The binder covered a surface of the bacterial tRNA threonylcarbamoyladenosine biosynthesis protein TsaE made up of an exposed strand edge, the adjacent helix and nearby strands and loops.

Target sequence: MKATEEKLSSKAQRVLSKSAEASVELGMALAQGLKPGDVVAFFGEIGSGKTTVIRGVCRGLGSEDIVSSPTFTLINEYSARVPIYHFDFYRIETRDEIWQLGCEEYFYGDGICLIEWAEIVEDILPSERIEIHLNNLYAEGKENTREIRIFRP

Starting minibinder, 68 residues: QNIYEVKGNFEVELDAASARRIVELLKKIHSRKEMKRIVEELAKEDITLAIFLYVLVEPIMSDQLEQQ

Backbone model:
Amino acid sequence: MKATEEKLSSKAQRVLSKSAEASVELGMALAQGLKPGDVVAFFGEIGSGKTTVIRGVCRGLGSEDIVSSPTFTLINEYSARVPIYHFDFYRIETRDEIWQLGCEEYFYGDGICLIEWAEIVEDILPSERIEIHLNNLYAEGKENTREIRIFRP
Amino acid sequence: QNIYEVKGNFEVELDAASARRIVELLKKIHSRKEMKRIVEELAKEDITLAIFLYVLVEPIMSDQLEQQ
Repeated sequence: MKATEEKLSSKAQRVLSKSAEASVELGMALAQGLKPGDVVAFFGEIGSGKTTVIRGVCRGLGSEDIVSSPTFTLINEYSARVPIYHFDFYRIETRDEIWQLGCEEYFYGDGICLIEWAEIVEDILPSERIEIHLNNLYAEGKENTREIRIFRP
Repeated sequence: QNIYEVKGNFEVELDAASARRIVELLKKIHSRKEMKRIVEELAKEDITLAIFLYVLVEPIMSDQLEQQ
């Protein structure tokens, strides 16, 4: 937590989202800065709002598909101006499972990759990527607020 | 240091230099095409600032269809 904050403080400004609707809007705004081949890596605990932001990104890219975390399928593909590949690595336990999925083909391809639980595969992520770090503020009594930091490493 | 609130749904921390840059970029945006170009270029340098710029400008661009 504190080491992550030190890394982020030099490269990212803090955004506070006050509702799920705001997080969708943030995702829609982020989509406007994405181009084919971009990789967006999401970091945060269960309930931190990762999928809510991803729904916004997909909507902003013009997808009408239903967006849900691919925890069991590992990869969902959505139709938009460019293909969107939505990953969830929560259940991955070994590097061999990752290699058998062919992740490099997606990460270095022409689609847009949106990656939940990216810390599990951080060592194989492209150096050219966008990182999104989400934290809830429950300890501060702000149930609907998320602290979000977005940057290119 | 400086916190900017958008529509009551967001708070964004910007330093003075970033705030000045937003003001200058707003002066250059006269169309949706210009907005997209500027946001895409800014996103390469500072993705958070690009998001903030887009959120500020997008309602103005959408309103032109409703008014015109």

Initially, the binder's second strand paired with target R14 to K18, and its third helix lay against target A29, L30 and I150. All structures and outcomes below were computed, with effects judged at the modelled interface, and none was measured. Each variant was compared with its parent, the best design up to that point.

Swapping E11→W and V12→M in the second strand lowered predicted affinity. E11 had paired with the backbone of target L16 and formed a salt bridge to target K18, while V12 rested on target V15. Tryptophan cannot supply that charge, but the variant could not be placed reliably, leaving the cause uncertain.

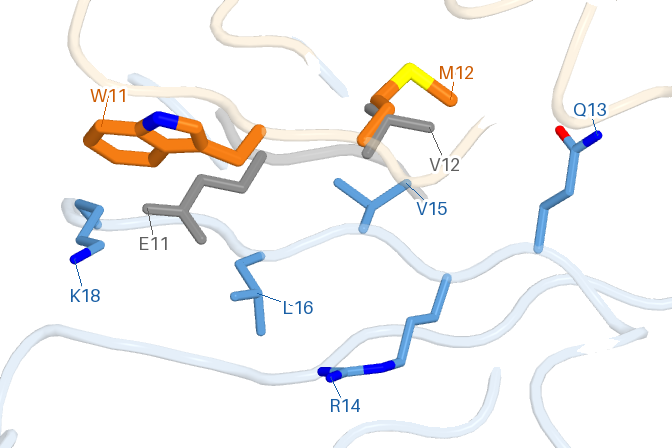
E11→W and V12→M beside target R14, V15, L16 and K18, with old side chains in gray, new ones in orange and target residues in blue. Here and below, any dashes link polar atoms that lie close in one sampled model; only those that persist from model to model count as bonds in the text.

L14→G with I51→L was predicted to diminish binding sharply. Second-strand L14 had only grazed target Q13, whereas I51, in the third helix, lay against target A29 and L30. No dependable binding mode emerged. Glycine may have loosened the strand, or leucine may have fitted poorly.

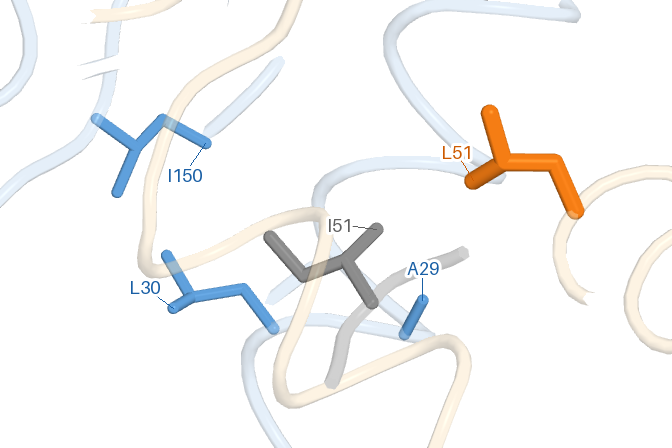
I51→L near target A29, L30 and I150, with the variant overlaid on the parent's pose.

With N9→K and E40→R, predicted affinity was higher. K9 kept the strand's backbone hydrogen bond to target K18 and added packing and a salt bridge with target E25. In the second helix, E40 had scarcely reached target Q32, but R40 hydrogen-bonded to the backbone of target L34. Either long, positive side chain could have contributed, and both were kept.

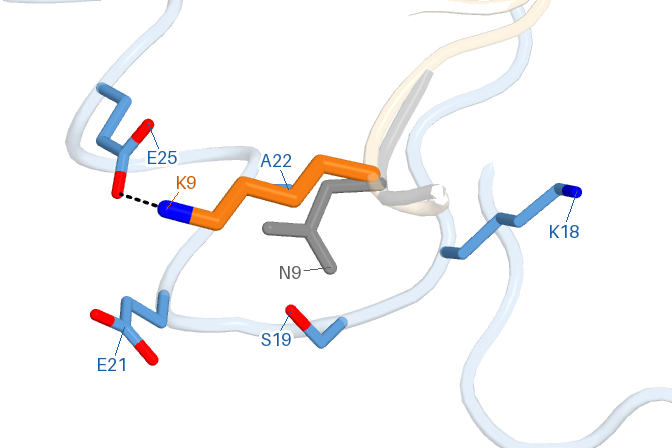
N9→K among target K18, E21, A22 and E25.

E5→A and E11→Q together reduced predicted affinity. First-strand E5 and second-strand E11 had each formed a salt bridge with target K18, and both bridges disappeared. Q11 still held target L16, and binder F52 gained packing on target Q13 to V15, but this apparently did not offset the lost charge pairing.

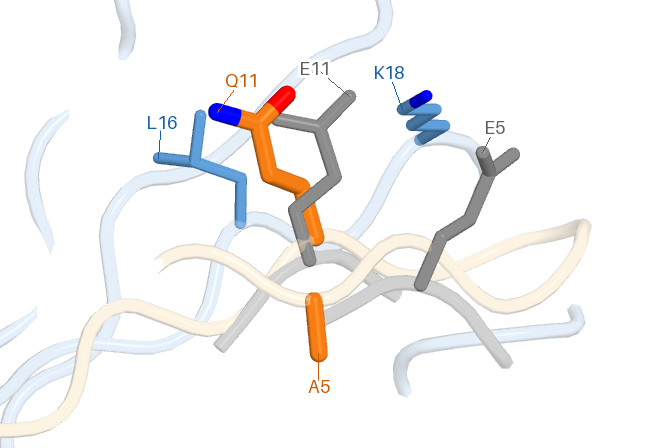
E11→Q and E5→A beside target L16 and K18.

The variant carrying K44→D and T48→G had much higher predicted affinity. In the second helix, K44 had brushed the like-charged target R152, whereas D44 formed a salt bridge with target K35. In the third helix, G48 gave up threonine's hydrogen bond to the backbone of target I150. Elsewhere, binder L14 and D46 engaged target Q13, and binder I47 reached target I130. Better charge matching, closer seating around glycine, or both may explain the gain. This variant became the parent.

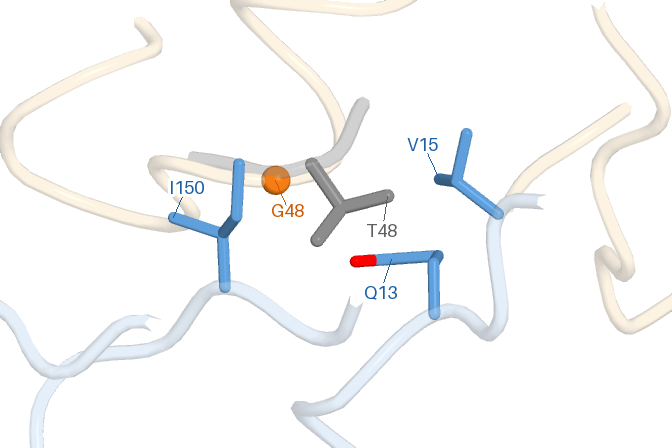
T48→G near target Q13, V15 and I150.

Combining E11→Q, E13→Q and R40→D was predicted to diminish binding. The glutamines preserved strand pairing and packing but lost the salt bridges to target K18 and R14, respectively. Position 40 made only glancing contact before and after. Binder K36 gained a hydrogen bond to the backbone of target Q32, while binder I47 lost target I130. Neutralizing glutamates opposite a basic strand was a plausible cause, though not an isolated one.

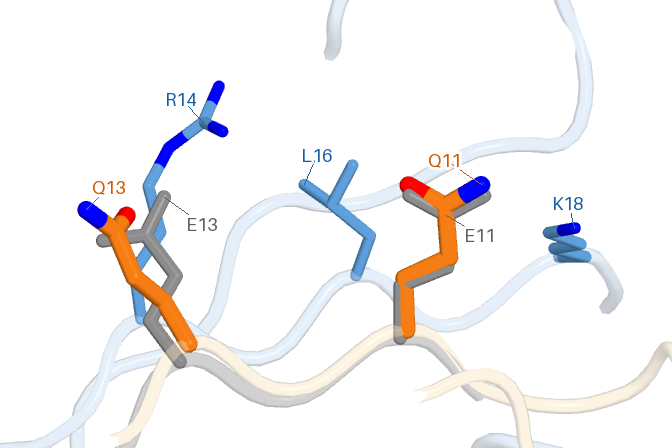
E11→Q and E13→Q opposite target R14, L16 and K18.

Predicted affinity fell steeply with E11→Y and L49→G, and the complex could not be modelled with confidence. Tyrosine removed the charge that had paired with target K18. L49 had hardly touched target Q13, but glycine there may have destabilized the binder's third helix.

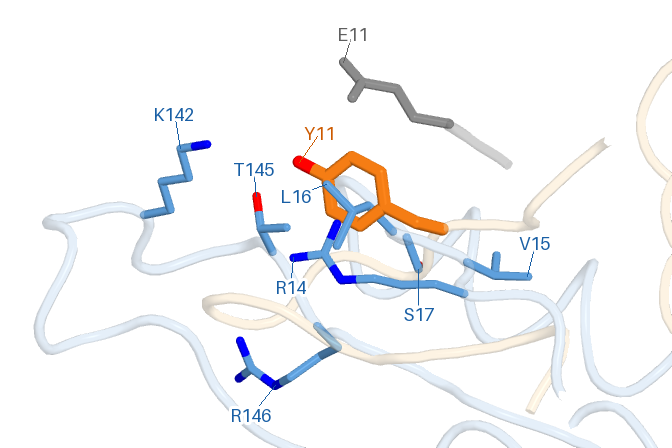
E11→Y near target R14 to S17, with the variant superimposed on the parent's pose.

K9→E, G48→A and I51→V together gave far lower predicted affinity. In the parent, K9 had paired with target E25, G48 had skimmed target Q13 and I150, and I51 had contacted target L26, A29, L30 and I150. Glutamate might repel target E25 and alanine might crowd the interface, but with no trustworthy pose the swaps could not be disentangled.

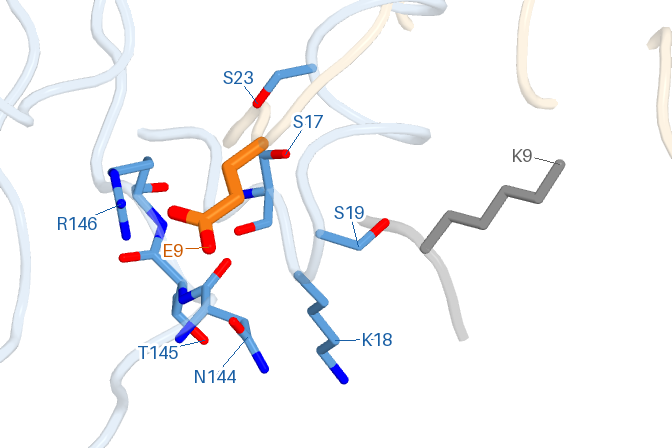
K9→E near target S17, K18 and S19, with the variant laid onto the parent's pose.

In the third helix, I47→V and L49→I were predicted to diminish binding greatly. The shorter V47 still touched target I130, I150 and F151 but no longer reached L30. Position 49 remained marginal to target Q13, binder D46 lost its hydrogen bond to that residue, and binder F10 picked up target V15. An underfilled hydrophobic patch may account for part of the drop.

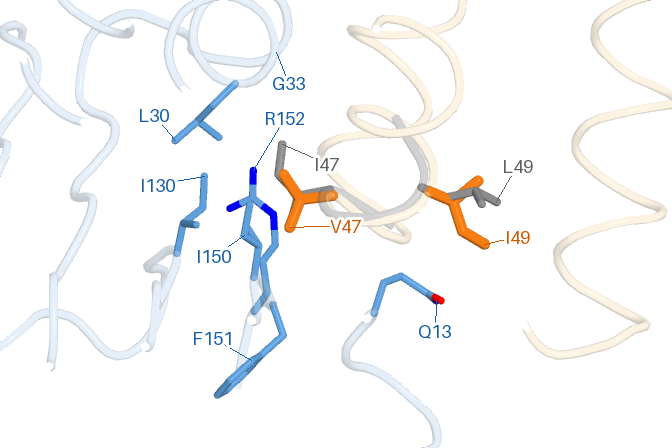
I47→V and L49→I with target Q13, L30, I130, I150 and F151.

K9→P alone left predicted affinity much lower, with no credible placement on the target. Lysine had bonded to the backbone of target K18 and paired with target E25. Proline lacks both the charge and a backbone NH, so it probably disrupted strand pairing as well as the salt bridge.

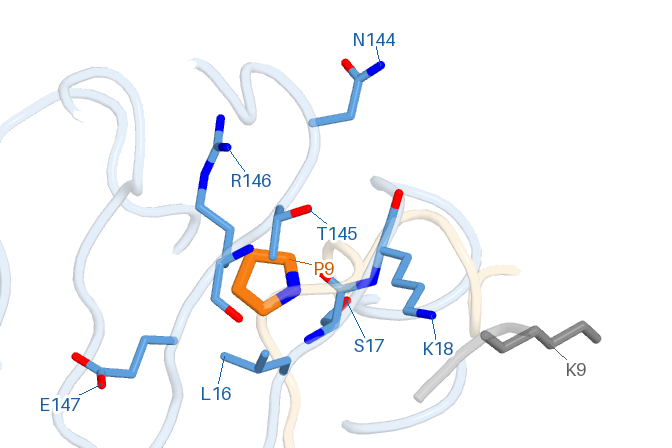
K9→P near target L16, S17 and K18, with the variant overlaid on the parent's pose.

A large fall in predicted affinity accompanied F10→H with I51→L. Second-strand F10 had nestled against target S17, A22 and L26, and I51 had shared L26. The variant's pose was unresolved. Polar histidine may have suited this largely nonpolar site poorly, although I51→L, again untested alone, could also have contributed.

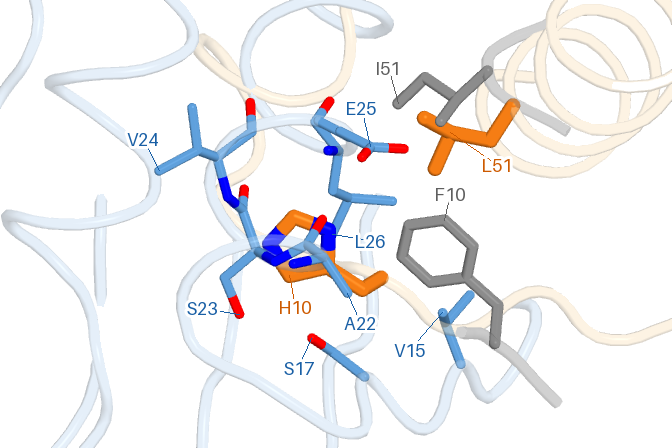
F10→H and I51→L near target S17, A22 and L26, with the variant placed in the parent's pose.

The single swap I47→M lowered predicted affinity. Methionine kept target L30, I130 and I150 but exchanged F151 for G33. Binder F10 gained target V15, while binder E13, L14 and I51 lost packing on target R14, Q13 and L26, respectively. The flexible, unbranched side chain seemed to seat the binder less well.

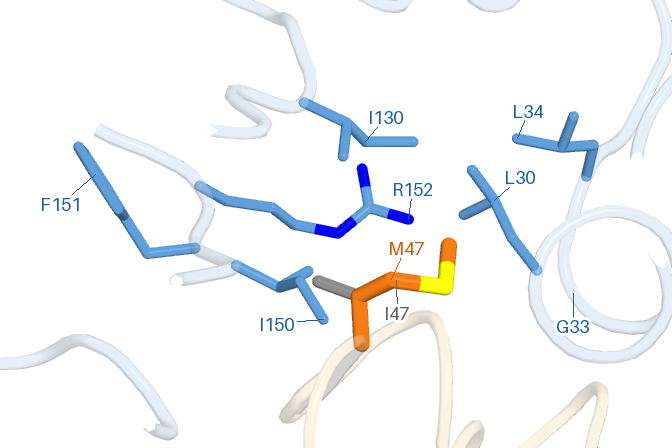
I47→M among target L30, G33, I130, I150 and F151.

On its own, F10→T was predicted to diminish binding severely, and no convincing complex was obtained. Small, polar threonine presumably could not fill the space that phenylalanine had occupied against target S17, A22 and L26.

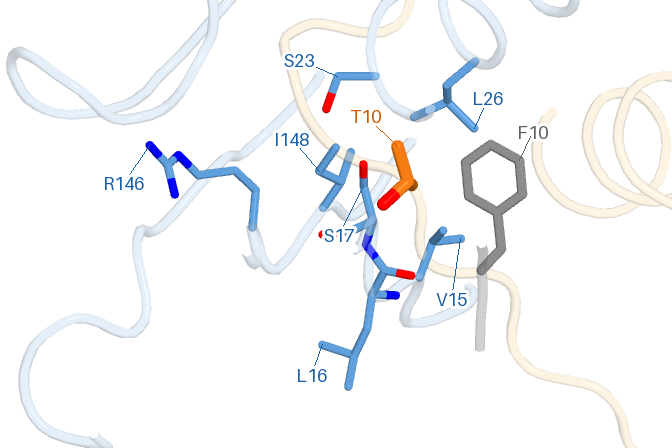
F10→T near target V15, S17 and L26, with the variant superimposed on the parent's pose.

I51→V by itself was predicted to boost binding. Valine touched the same target residues as isoleucine, L26, A29, L30 and I150, so the contacts did not explain the gain. The result suggested that K9→E, G48→A or both had driven the earlier loss in the variant that included this swap. V51 was carried forward.

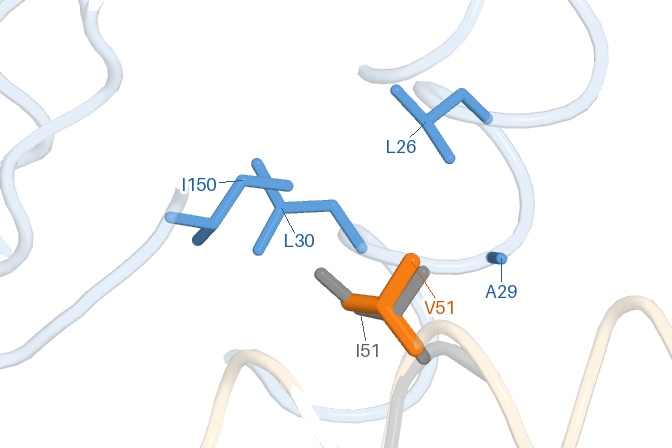
I51→V against target L26, A29, L30 and I150.

Predicted affinity rose with E5→D, V55→L and M61→Y. E5 had by then no stable target contact, and D5 restored the salt bridge to target K18. In the third helix, the longer L55 settled onto target A29, which valine had only grazed, while position 61 made no lasting contact as either residue. Binder K7 also paired with target E25, and binder V51 lost target L26. All three swaps were kept, with their separate effects unknown.

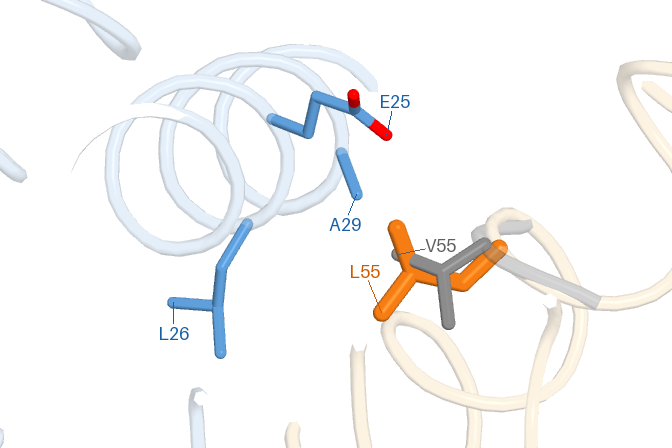
V55→L beside target E25, L26 and A29.

I47→R produced a steep drop in predicted affinity and left the binding mode undetermined. Isoleucine had sat among target L30, G33, I130, I150 and F151, where burying a long, charged side chain would probably be costly.

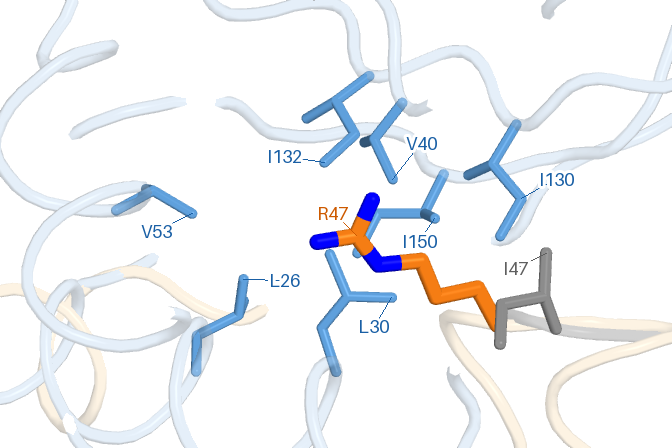
I47→R near target L30, I130 and I150, with the variant laid onto the parent's pose.

The best design overall carried E5→D, N9→K, E40→R, K44→D, T48→G, I51→V, V55→L and M61→Y. Its interface was modelled with confidence, and its predicted affinity was far higher than that of the starting design.

Final sequence: QNIYDVKGKFEVELDAASARRIVELLKKIHSRKEMKRIVRELADEDIGLAVFLYLLVEPIYSDQLEQQ

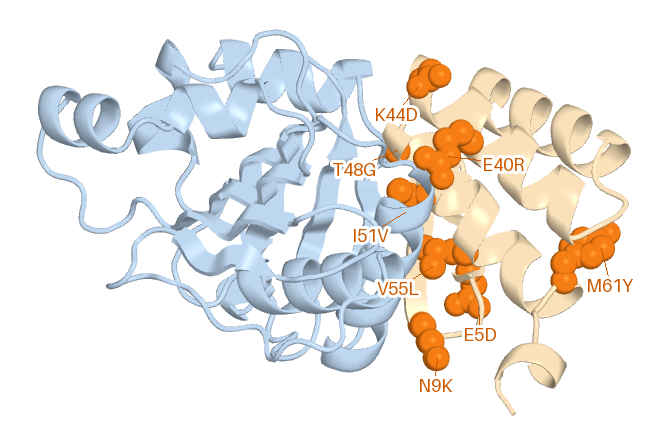
The final complex, with the target in pale blue, the binder in pale orange and side chains that differ from the start as orange spheres.

The predictions favored a binder strand paired along target R14 to K18, together with well-fitted hydrophobic side chains. Binder position 10 preferred phenylalanine against target A22 and L26, and position 47 preferred isoleucine among target L30, I130, I150 and F151. Valine outperformed isoleucine at binder position 51, with Y54 and L55 also covering target A29.

Around this core, the favored designs matched the target's charges, although this evidence came largely from combined swaps. Binder D5 and E11 met target K18, E13 met target R14, and D44 met target K35, while binder K7 and K9 faced target E25. They also carried arginine at binder position 40, near the backbone of target Q32 and L34, and glycine at 48. The predictions argued most clearly against proline at binder position 9, threonine at 10, and arginine or methionine at 47. Less directly, they disfavored removing the strand's glutamates, shortening position 47, or placing leucine at 51.